The surface covered by this nanobody is a short helix on an HPr family phosphocarrier protein from Caproiciproducens, together with the loops and strands beside it. The helix presents methionines, a glutamate, a glycine and a phenylalanine, and the loops add asparagines and a histidine. All structures here are computed, and every statement about binding comes from a prediction rather than a measurement.

Target sequence: MVQVRVMDRNGLHARPASRIAGIALAHPGAVYLEKDGVRCNAKKVMEIMGFNFIYGDLVSVIAPGRSGDQVEKSIGSVIMSSEDH

Starting nanobody, numbered sequentially along the chain: QVQLQESGGGLVQAGGSLRLSCAASGIDFSSYNAAWYRQTPGKQRERIAIILIDGSAFYVDSVKGRFTISRDDAKNTMYLQMNSLIPEDTAVYYCNLWRWRNGKRSEFWGRGTQVTVSS

Predicted structure:
Amino acid sequence: MVQVRVMDRNGLHARPASRIAGIALAHPGAVYLEKDGVRCNAKKVMEIMGFNFIYGDLVSVIAPGRSGDQVEKSIGSVIMSSEDH
Amino acid sequence: QVQLQESGGGLVQAGGSLRLSCAASGIDFSSYNAAWYRQTPGKQRERIAIILIDGSAFYVDSVKGRFTISRDDAKNTMYLQMNSLIPEDTAVYYCNLWRWRNGKRSEFWGRGTQVTVSS
């Protein structure tokens, strides 16, 4: 797994949520985002947005199995990215 | 004005059950994601259950299998059914609503209801 902080001041809103889901959907295995012991399916934009990931949150990216670490790093980079205002 | 009113708390013996309600007024509840939080004195408020606008529900491990979150959009109300209660469930329980719309997050909190579980 990879653990990163949300660096977008607007949190994981529609744009980063859609980018995360796109990366997750390209991966054949399961992909999760976890905050405070509860995980959502990273392939589902509505779950990502519904979990209320906000600026500064510590988020775990979890993709079990083969090639999961590449997906974890790619999604982690999106989470750590800051969008323009 | 937006108001969230929790009810259904109280004193219950270990092993017992309670059902909490959160009635929302002044908003369109059906467009909000919802959650139950709880807080014990001296500790951070923790989110224990989430229900999304599509009805999907998520739980922390400590309440899985014992607690059930649900929503009734027609009544602007969400519920928390709490079964097999243990003294560690003693806390103030808060309802929380949020949504993302037009790039902005809206969030509301209730005032809380006390749940006390005696051994």
């Amino acid at each position: 797994m990879v653990q990163v902080r949300v660096m977008d001041r607007n949190g994981l809103h529609a744009r980063p949520a859609s980018r995360i889901a796109g990366i997750a959907l390209a991966h054949p295995g399961a992909v999760y985002l976890e905050k405070d012991g509860v995980r959502c399916n990273a392939k589902k934009v509505m779950e990502i947005m519904g979990f209320n990931f906000i600026y500064g949150d510590l988020v775990s990216v979890i993709a079990p199995g083969r090639s999961g670490d590449q997906v974890e790093k790619s999604i982690g980079s999106v989470i750590m990215s800051s969008e323009d205002h | 004005q937006v108001q969230l009113q929790e009810s259904g708390g109280g004193l219950v013996q270990a092993g017992g059950s309670l059902r909490l309600s959160c009635a929302a007024s002044g908003i369109d509840f059906s467009s909000y994601n919802a959650a139950w939080y709880r807080q014990t004195p001296g500790k951070q408020r923790e989110r224990i259950a989430i229900i999304l606008i599509d009805g999907s529900a998520f739980y922390v491990d400590s309440v899985k299998g014992r607690f059930t979150i649900s929503r009734d959009d027609a009544k602007n109300t969400m519920y928390l059914q709490m079964n097999s209660l243990i003294p560690e469930d003693t806390a103030v329980y808060y309802c929380n609503l949020w949504r993302w719309r037009n790039g902005k997050r809206s969030e509301f909190w209730g005032r809380g209801t006390q749940v006390t579980v005696s051994s």

In the starting model, the binder's CDR2 residues Ile50, Leu52, Ile53 and Phe58 lie against the target's helix, which runs from Met46 to Phe51. In CDR3, Trp98 covers the end of that helix, Trp100 reaches the target's loop from Asn10 to His13, and Arg105 rests on the target's Ile54. From the framework, Val60 meets the target's Val38, while Arg47 hydrogen-bonds to the backbone of Phe51 and sits near the like-charged Lys35. Each mutant is made from, and compared with, the reference: the best design so far. All edits are in the binder.

The first mutant changes phenylalanine 58 to tyrosine, and the edit is expected to hurt. In the reference, this CDR2 ring lies against the target's Val38, Glu47 and Phe51. The mutant cannot be placed reliably on the target, so its contacts are unknown, but a hydroxyl may be hard to accommodate in this largely nonpolar setting.

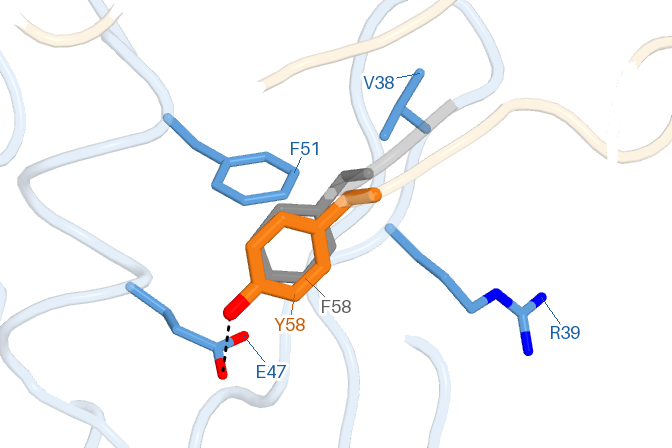
Phenylalanine 58 to tyrosine near the target's Val38, Arg39, Glu47 and Phe51, with the old side chain gray, the new one orange and target residues blue. Dashes in these pictures mark polar contacts in a single prediction; the discussion ignores those that don't recur across predictions.

With arginine 99 to asparagine, in CDR3, the modelled interaction gets stronger. Neither side chain keeps a lasting contact with the target, so the contacts do not explain the gain. An indirect effect on the loop's shape or charge is possible. This mutant becomes the reference, and Asn99 is carried forward.

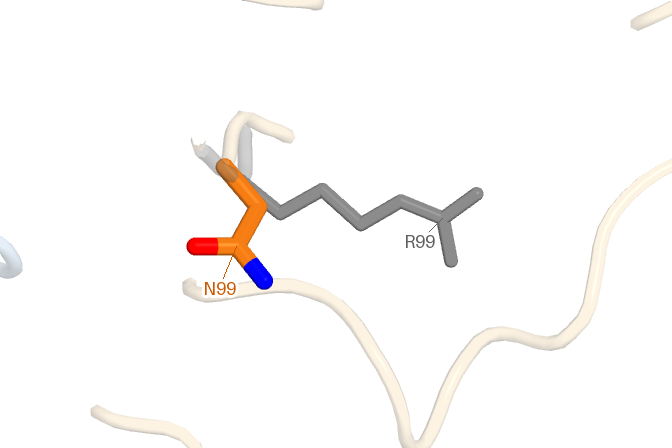
Arginine 99 to asparagine, with no target residue near enough to be drawn.

Combining isoleucine 50 to glutamine, phenylalanine 58 to asparagine and tyrosine 59 to serine is predicted to diminish binding sharply. In the reference, Ile50 and Phe58 both lean on the target's Phe51, while Tyr59 only grazes Val38. No dependable arrangement of the complex emerges. Polar amides are plausibly poor partners for an aromatic ring, although this mutant cannot apportion the loss among its CDR2 edits.

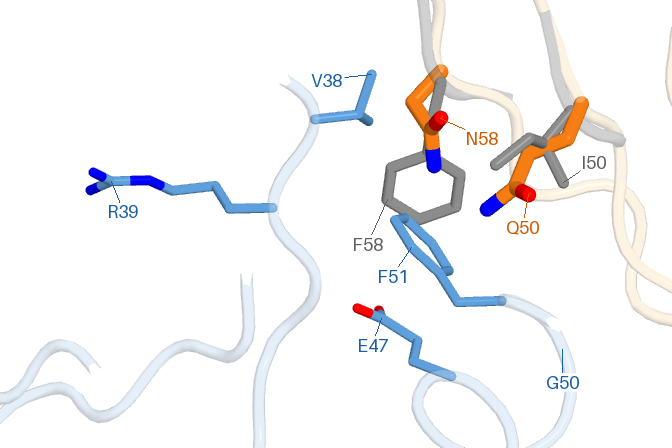
Phenylalanine 58 to asparagine and isoleucine 50 to glutamine, overlaid on the reference pose, near the target's Val38, Glu47 and Phe51.

Changing leucine 52 to arginine is expected to reduce affinity. Like the leucine, the arginine lies against the target's Glu47 and Gly50, and it adds a salt bridge to Glu47. The surroundings also shift: the binder's Phe58 loses Glu47, Arg47 gains packing with the target's Lys35 and Phe51, and Val60 reaches Asp36. The new ion pair may not repay the cost of this rearrangement and of drawing charged groups out of water. Leu52 stays.

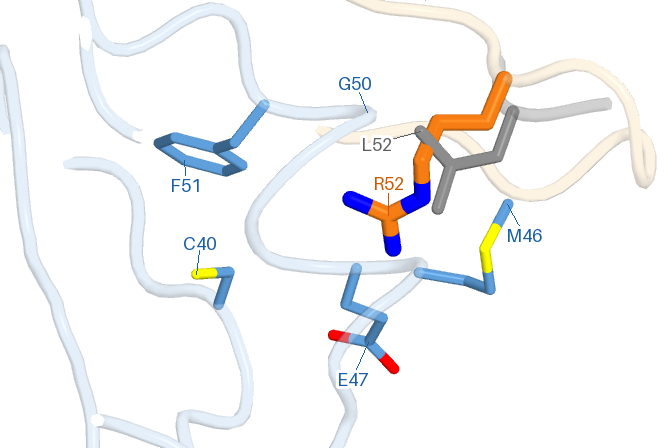
Leucine 52 to arginine beside the target's Met46, Glu47, Gly50 and Phe51.

The next mutant carries asparagine 96 to glutamine, glycine 103 to arginine and arginine 105 to valine, and the modelled interface deteriorates severely. Of the original CDR3 residues, Asn96 and Gly103 merely brush the target's Asn52 and Asn10, respectively, whereas Arg105 lies against Ile54. The mutant's position on the target is uncertain. Shortening residue 105 could remove useful packing, but the other edits may contribute too.

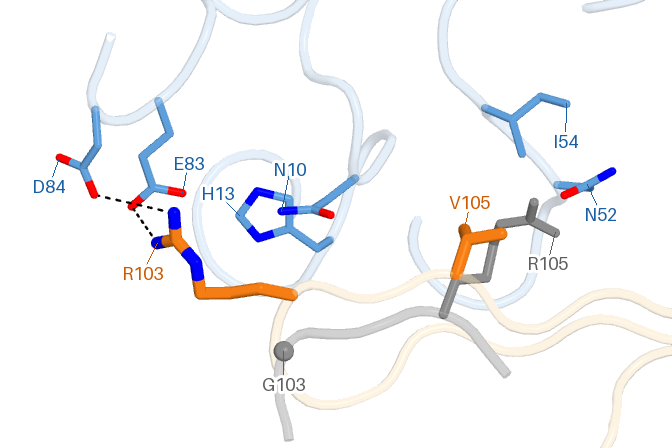
Glycine 103 to arginine and arginine 105 to valine near the target's Asn10, His13, Asn52 and Ile54.

Glycine 103 to alanine leaves predicted binding about the same. Where the glycine skims the target's Asn10, the added methyl group touches His13. There appears to be room for a side chain here, though this small contact brings no evident benefit, and the reference is unchanged.

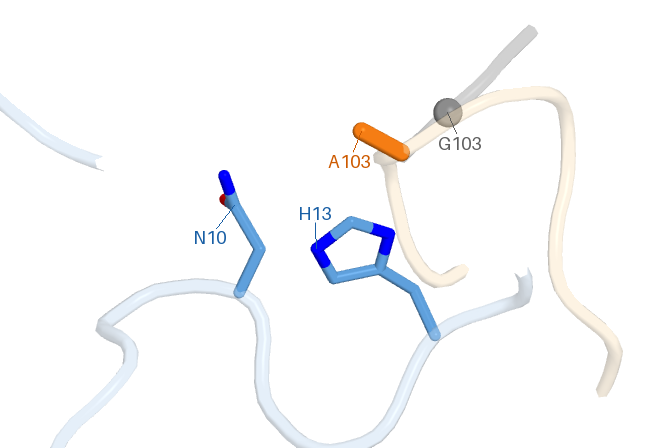
Glycine 103 to alanine beside the target's Asn10 and His13.

When tyrosine 59 to serine, tryptophan 100 to phenylalanine and glycine 103 to asparagine are made together, the modelled interaction gets weaker. Ser59 remains at the fringe of the target's Val38, and Asn103 gains a hydrogen bond to His13. Phe100 keeps the tryptophan's contacts with the target's Leu12, His13 and Met49 but loses Asn10. That loss may matter, although no edit is isolated, and the new hydrogen bond does not rescue the combination.

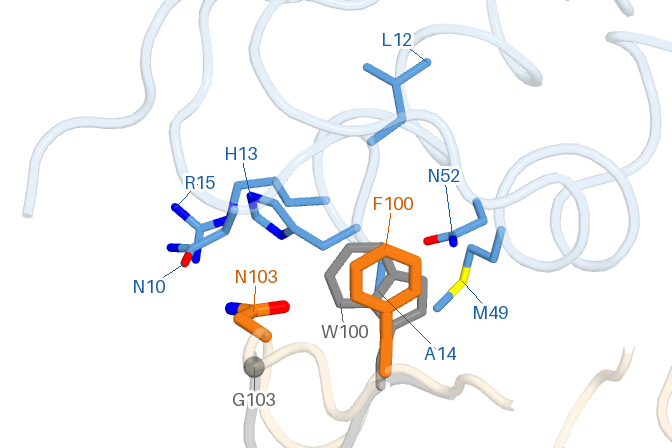
Tryptophan 100 to phenylalanine and glycine 103 to asparagine near the target's Asn10, Leu12, His13 and Met49.

A mutant with phenylalanine 58 to valine, tryptophan 98 to glutamine and glutamate 107 to leucine is expected to hurt a great deal. In the reference, Phe58 meets the target's Glu47 and Phe51, Trp98 spreads over Met49 through Asn52, and Glu107 hydrogen-bonds to Asn52. The prediction settles on no trustworthy complex. Removing aromatic surface from both CDR2 and CDR3, along with a hydrogen-bond acceptor, offers several possible causes.

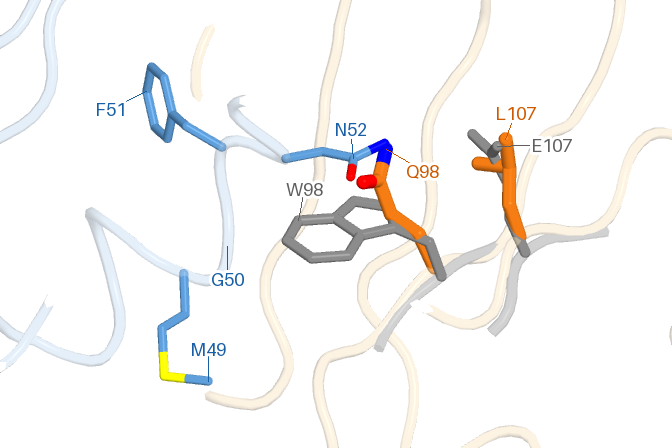
Tryptophan 98 to glutamine and glutamate 107 to leucine, superposed on the reference pose, near the target's Met49, Gly50, Phe51 and Asn52.

Isoleucine 50 to leucine, leucine 52 to valine and tryptophan 100 to arginine together are expected to reduce affinity greatly. The first two edits reshape side chains that fit against the target's helix, and the third puts a flexible cation in place of the ring covering Leu12, His13 and Met49. The mutant has no well-defined placement. The change at 100 is chemically the largest, but the subtler ones cannot be assumed harmless.

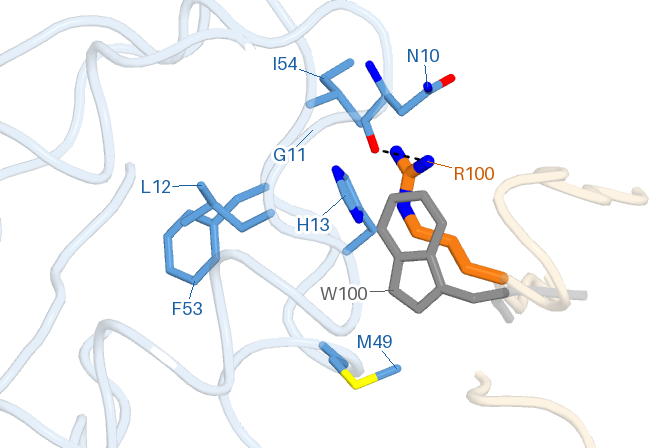
Tryptophan 100 to arginine near the target's Asn10, Leu12, His13 and Met49.

On its own, tryptophan 100 to serine is predicted to diminish binding. The tryptophan spans the target's Asn10, Leu12, His13 and Met49, whereas the serine retains only a glancing contact with Met49. This suggests that the position needs enough bulk to reach across from the target's helix to the neighboring loop.

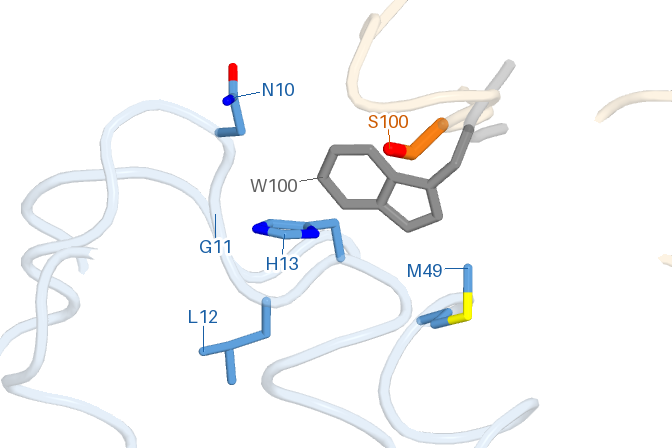
Tryptophan 100 to serine beside the target's Asn10, Leu12, His13 and Met49.

After tryptophan 98 to tyrosine, the modelled interface is neither clearly better nor worse. The tyrosine gives up the target's Met49 and Phe51 but still covers Gly50 and Asn52, and it hydrogen-bonds to the Gly50 backbone. Glycine leaves the backbone exposed, so a flat ring bearing a hydrogen-bond donor can approach closely, which may be why either residue serves. The reference keeps Trp98.

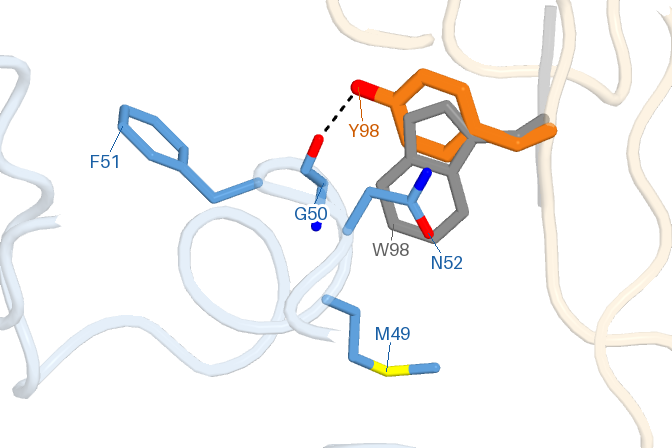
Tryptophan 98 to tyrosine beside the target's Met49, Gly50, Phe51 and Asn52.

With phenylalanine 58 to asparagine as the sole edit, the modelled interaction gets much weaker. The ring that lay against the target's Glu47 and Phe51 is gone, and the binder can no longer be positioned with confidence. A small amide presumably cannot replace that nonpolar surface. This edit alone could account for the earlier loss in which it was accompanied by edits at 50 and 59.

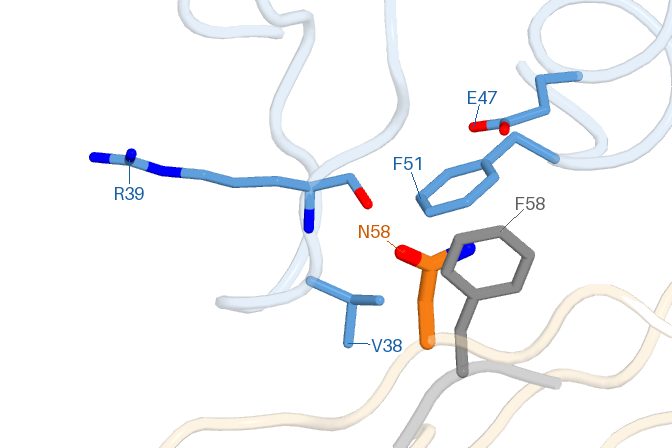
Phenylalanine 58 to asparagine near the target's Val38, Arg39, Glu47 and Phe51.

Phenylalanine 58 to valine, also made singly, is expected to hurt badly. Again no reliable complex is obtained. Since valine is nonpolar, hydrophobicity by itself seems insufficient: a short, branched side chain probably lacks the reach and flat face that phenylalanine offers to the target's Glu47 and Phe51.

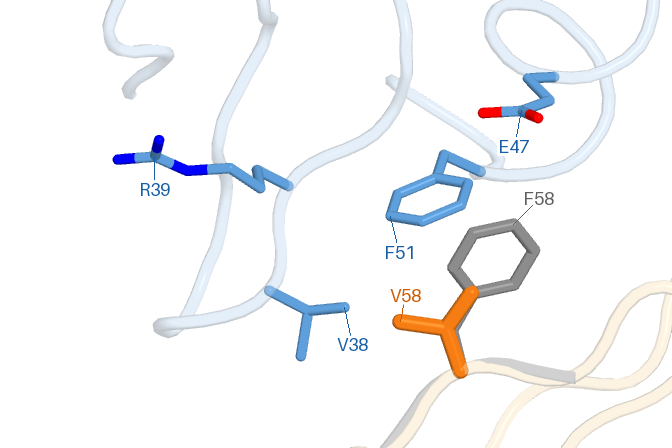
Phenylalanine 58 to valine, overlaid on the reference pose, near the target's Val38, Glu47 and Phe51.

For leucine 52 to tryptophan, phenylalanine 58 to glutamate and tyrosine 59 to serine in combination, the modelled interface deteriorates sharply. The mutant's contacts cannot be read with any certainty. In the reference geometry, Glu58 would bring a negative charge beside the target's Glu47, and Trp52 might crowd the helix at Gly50. The loss of Phe58 may be explanation enough, so little can be concluded about the other edits.

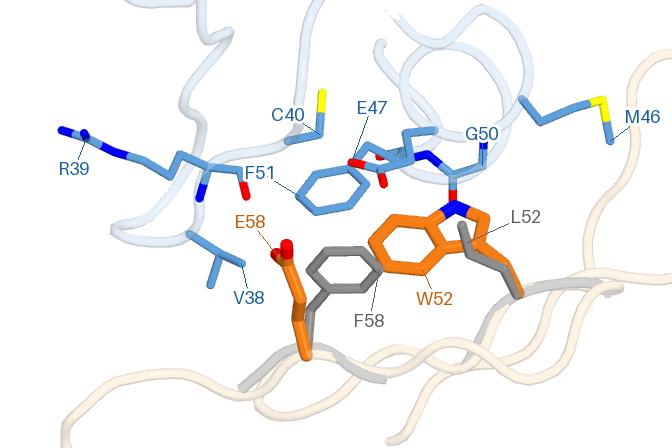
Phenylalanine 58 to glutamate and leucine 52 to tryptophan, superposed on the reference pose, near the target's Met46, Glu47, Gly50 and Phe51.

Arginine 105 to serine is predicted to diminish binding greatly. The arginine lies along the target's Ile54, and without it the binder finds no convincing position. Arginine has a long hydrocarbon stem as well as a charged tip, and serine supplies neither. The earlier mutant containing Val105 is consistent with a need for length here.

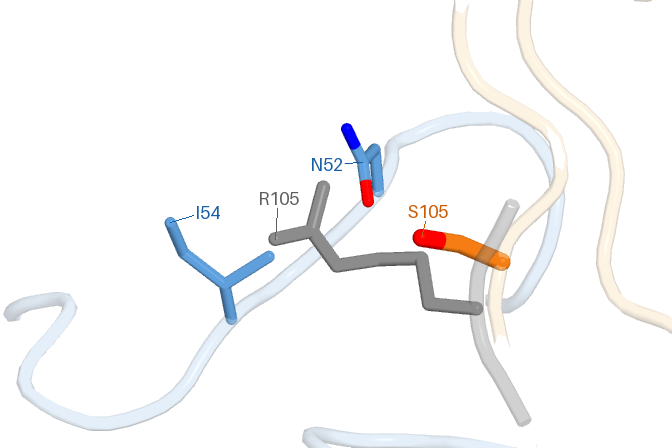
Arginine 105 to serine beside the target's Asn52 and Ile54.

Phenylalanine 58 to tyrosine, now made in the reference containing Asn99, is expected to reduce affinity steeply. This time the complex is well enough defined to inspect: the ring still meets the target's Glu47 and Phe51, and the tyrosine adds a hydrogen bond to Glu47. These contacts do not explain the loss. The cost of partly burying a hydroxyl is one possibility, and both backgrounds favor phenylalanine.

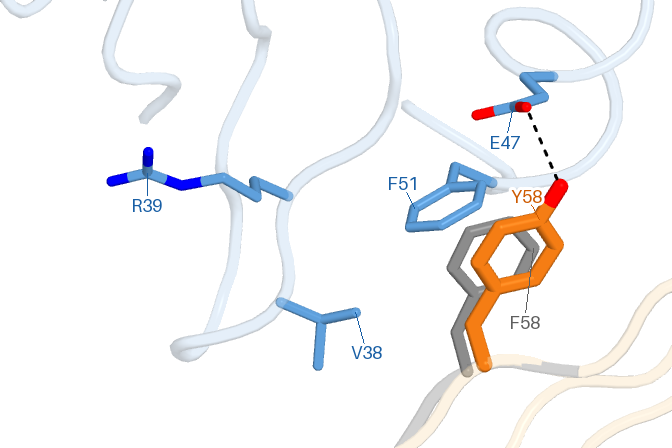
Phenylalanine 58 to tyrosine in the Asn99 background, near the target's Val38, Glu47 and Phe51.

The edit tryptophan 100 to tyrosine is expected to enhance affinity. The tyrosine keeps a ring against the target's His13 and Met49 and, in place of the tryptophan's packing with Asn10 and Leu12, makes a hydrogen bond to the Asn10 backbone. An aromatic ring with a polar tip seems to suit this loop. Serine lacks the ring, and phenylalanine, tried only alongside other edits, lacks the tip. Tyr100 joins Asn99 in the new reference.

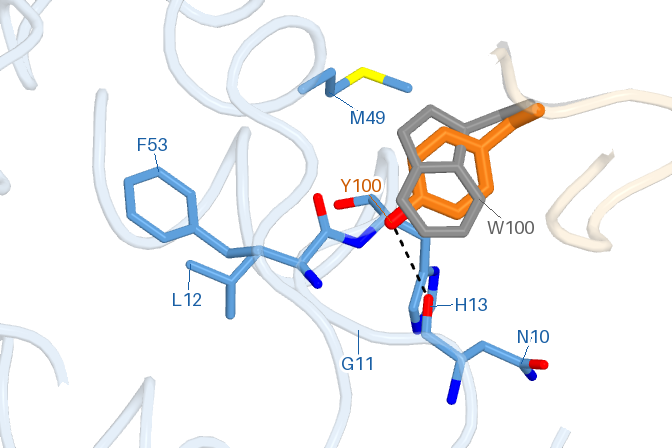
Tryptophan 100 to tyrosine beside the target's Asn10, Leu12, His13 and Met49.

With leucine 52 to tyrosine, arginine 105 to histidine and glutamate 107 to valine, the modelled interaction gets far weaker. In the current reference, Arg105 and Glu107 both hydrogen-bond to the target's Asn52, and Arg105 still rests on Ile54. The mutant's placement is doubtful. Valine has no side-chain polar group, histidine is shorter than arginine, and tyrosine may fit poorly against the target's Glu47 and Gly50, so any of the edits could contribute.

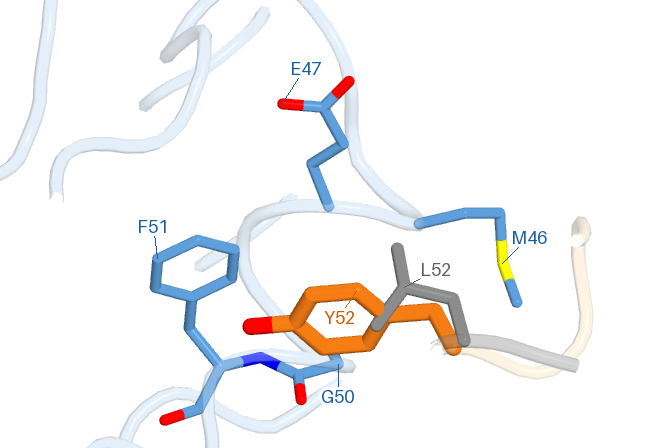
Leucine 52 to tyrosine, overlaid on the reference pose, near the target's Met46, Glu47, Gly50 and Phe51.

Together, asparagine 102 to glycine, glycine 103 to glutamine and glutamate 107 to glutamine are predicted to boost binding. Residue 102 has no persistent target contact before or after. Gln103 lies against the target's His13, where the glycine only brushed Asn10, and Gln107 preserves the hydrogen bond to Asn52 without a charge. Alanine at 103 also reached His13 with no gain, so that contact need not be the cause. The improvement belongs to the set, and all three edits are kept.

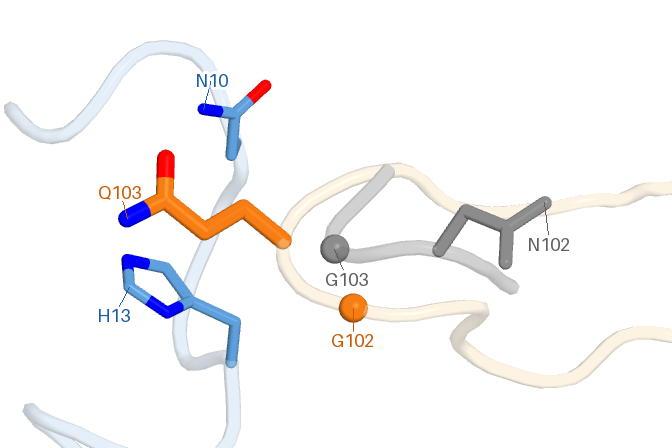
Glycine 103 to glutamine and asparagine 102 to glycine near the target's Asn10 and His13.

This mutant is the best design overall, with a confidently modelled interface and predicted binding far stronger than at the start. It differs only in CDR3, carrying Asn99, Tyr100, Gly102, Gln103 and Gln107.

Final nanobody: QVQLQESGGGLVQAGGSLRLSCAASGIDFSSYNAAWYRQTPGKQRERIAIILIDGSAFYVDSVKGRFTISRDDAKNTMYLQMNSLIPEDTAVYYCNLWNYRGQKRSQFWGRGTQVTVSS

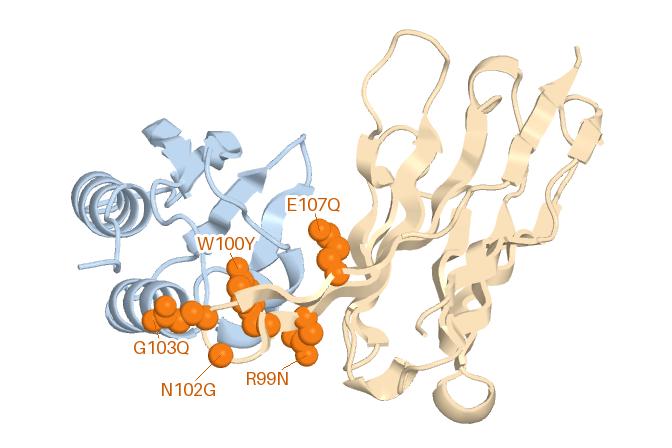
The whole final complex, with the target pale blue, the binder pale orange and the side chains that differ from the start as orange spheres.

The predictions favor a binder that covers the target's helix with closely fitted nonpolar and aromatic side chains and offers hydrogen bonds to the adjoining loops. Against the target's Glu47, Gly50 and Phe51, they favor Phe58, for which every replacement tried fares worse, and leucine over arginine at 52. Ile50 completes this patch, though it is never tested alone. Position 98 accepts tryptophan or tyrosine over the target's Gly50. Position 100 does best with tyrosine, which in the final model covers the target's Leu12, His13 and Met49 and hydrogen-bonds to the backbone of Asn10 and Leu12. Position 105 favors the long arginine, which there lies along the target's Ile54 and hydrogen-bonds to Asn52 and the Asn10 backbone. Asn99 is preferred for reasons the contacts do not reveal, while Gly102, Gln103 and Gln107 are supported only as a group.

The predictions disfavor small side chains at 58, 100 and 105. They also disfavor giving up the nonpolar residues at 52 or 58 for a polar partner to the target's Glu47, since both the salt bridge and the hydrogen bond formed there come with weaker modelled binding.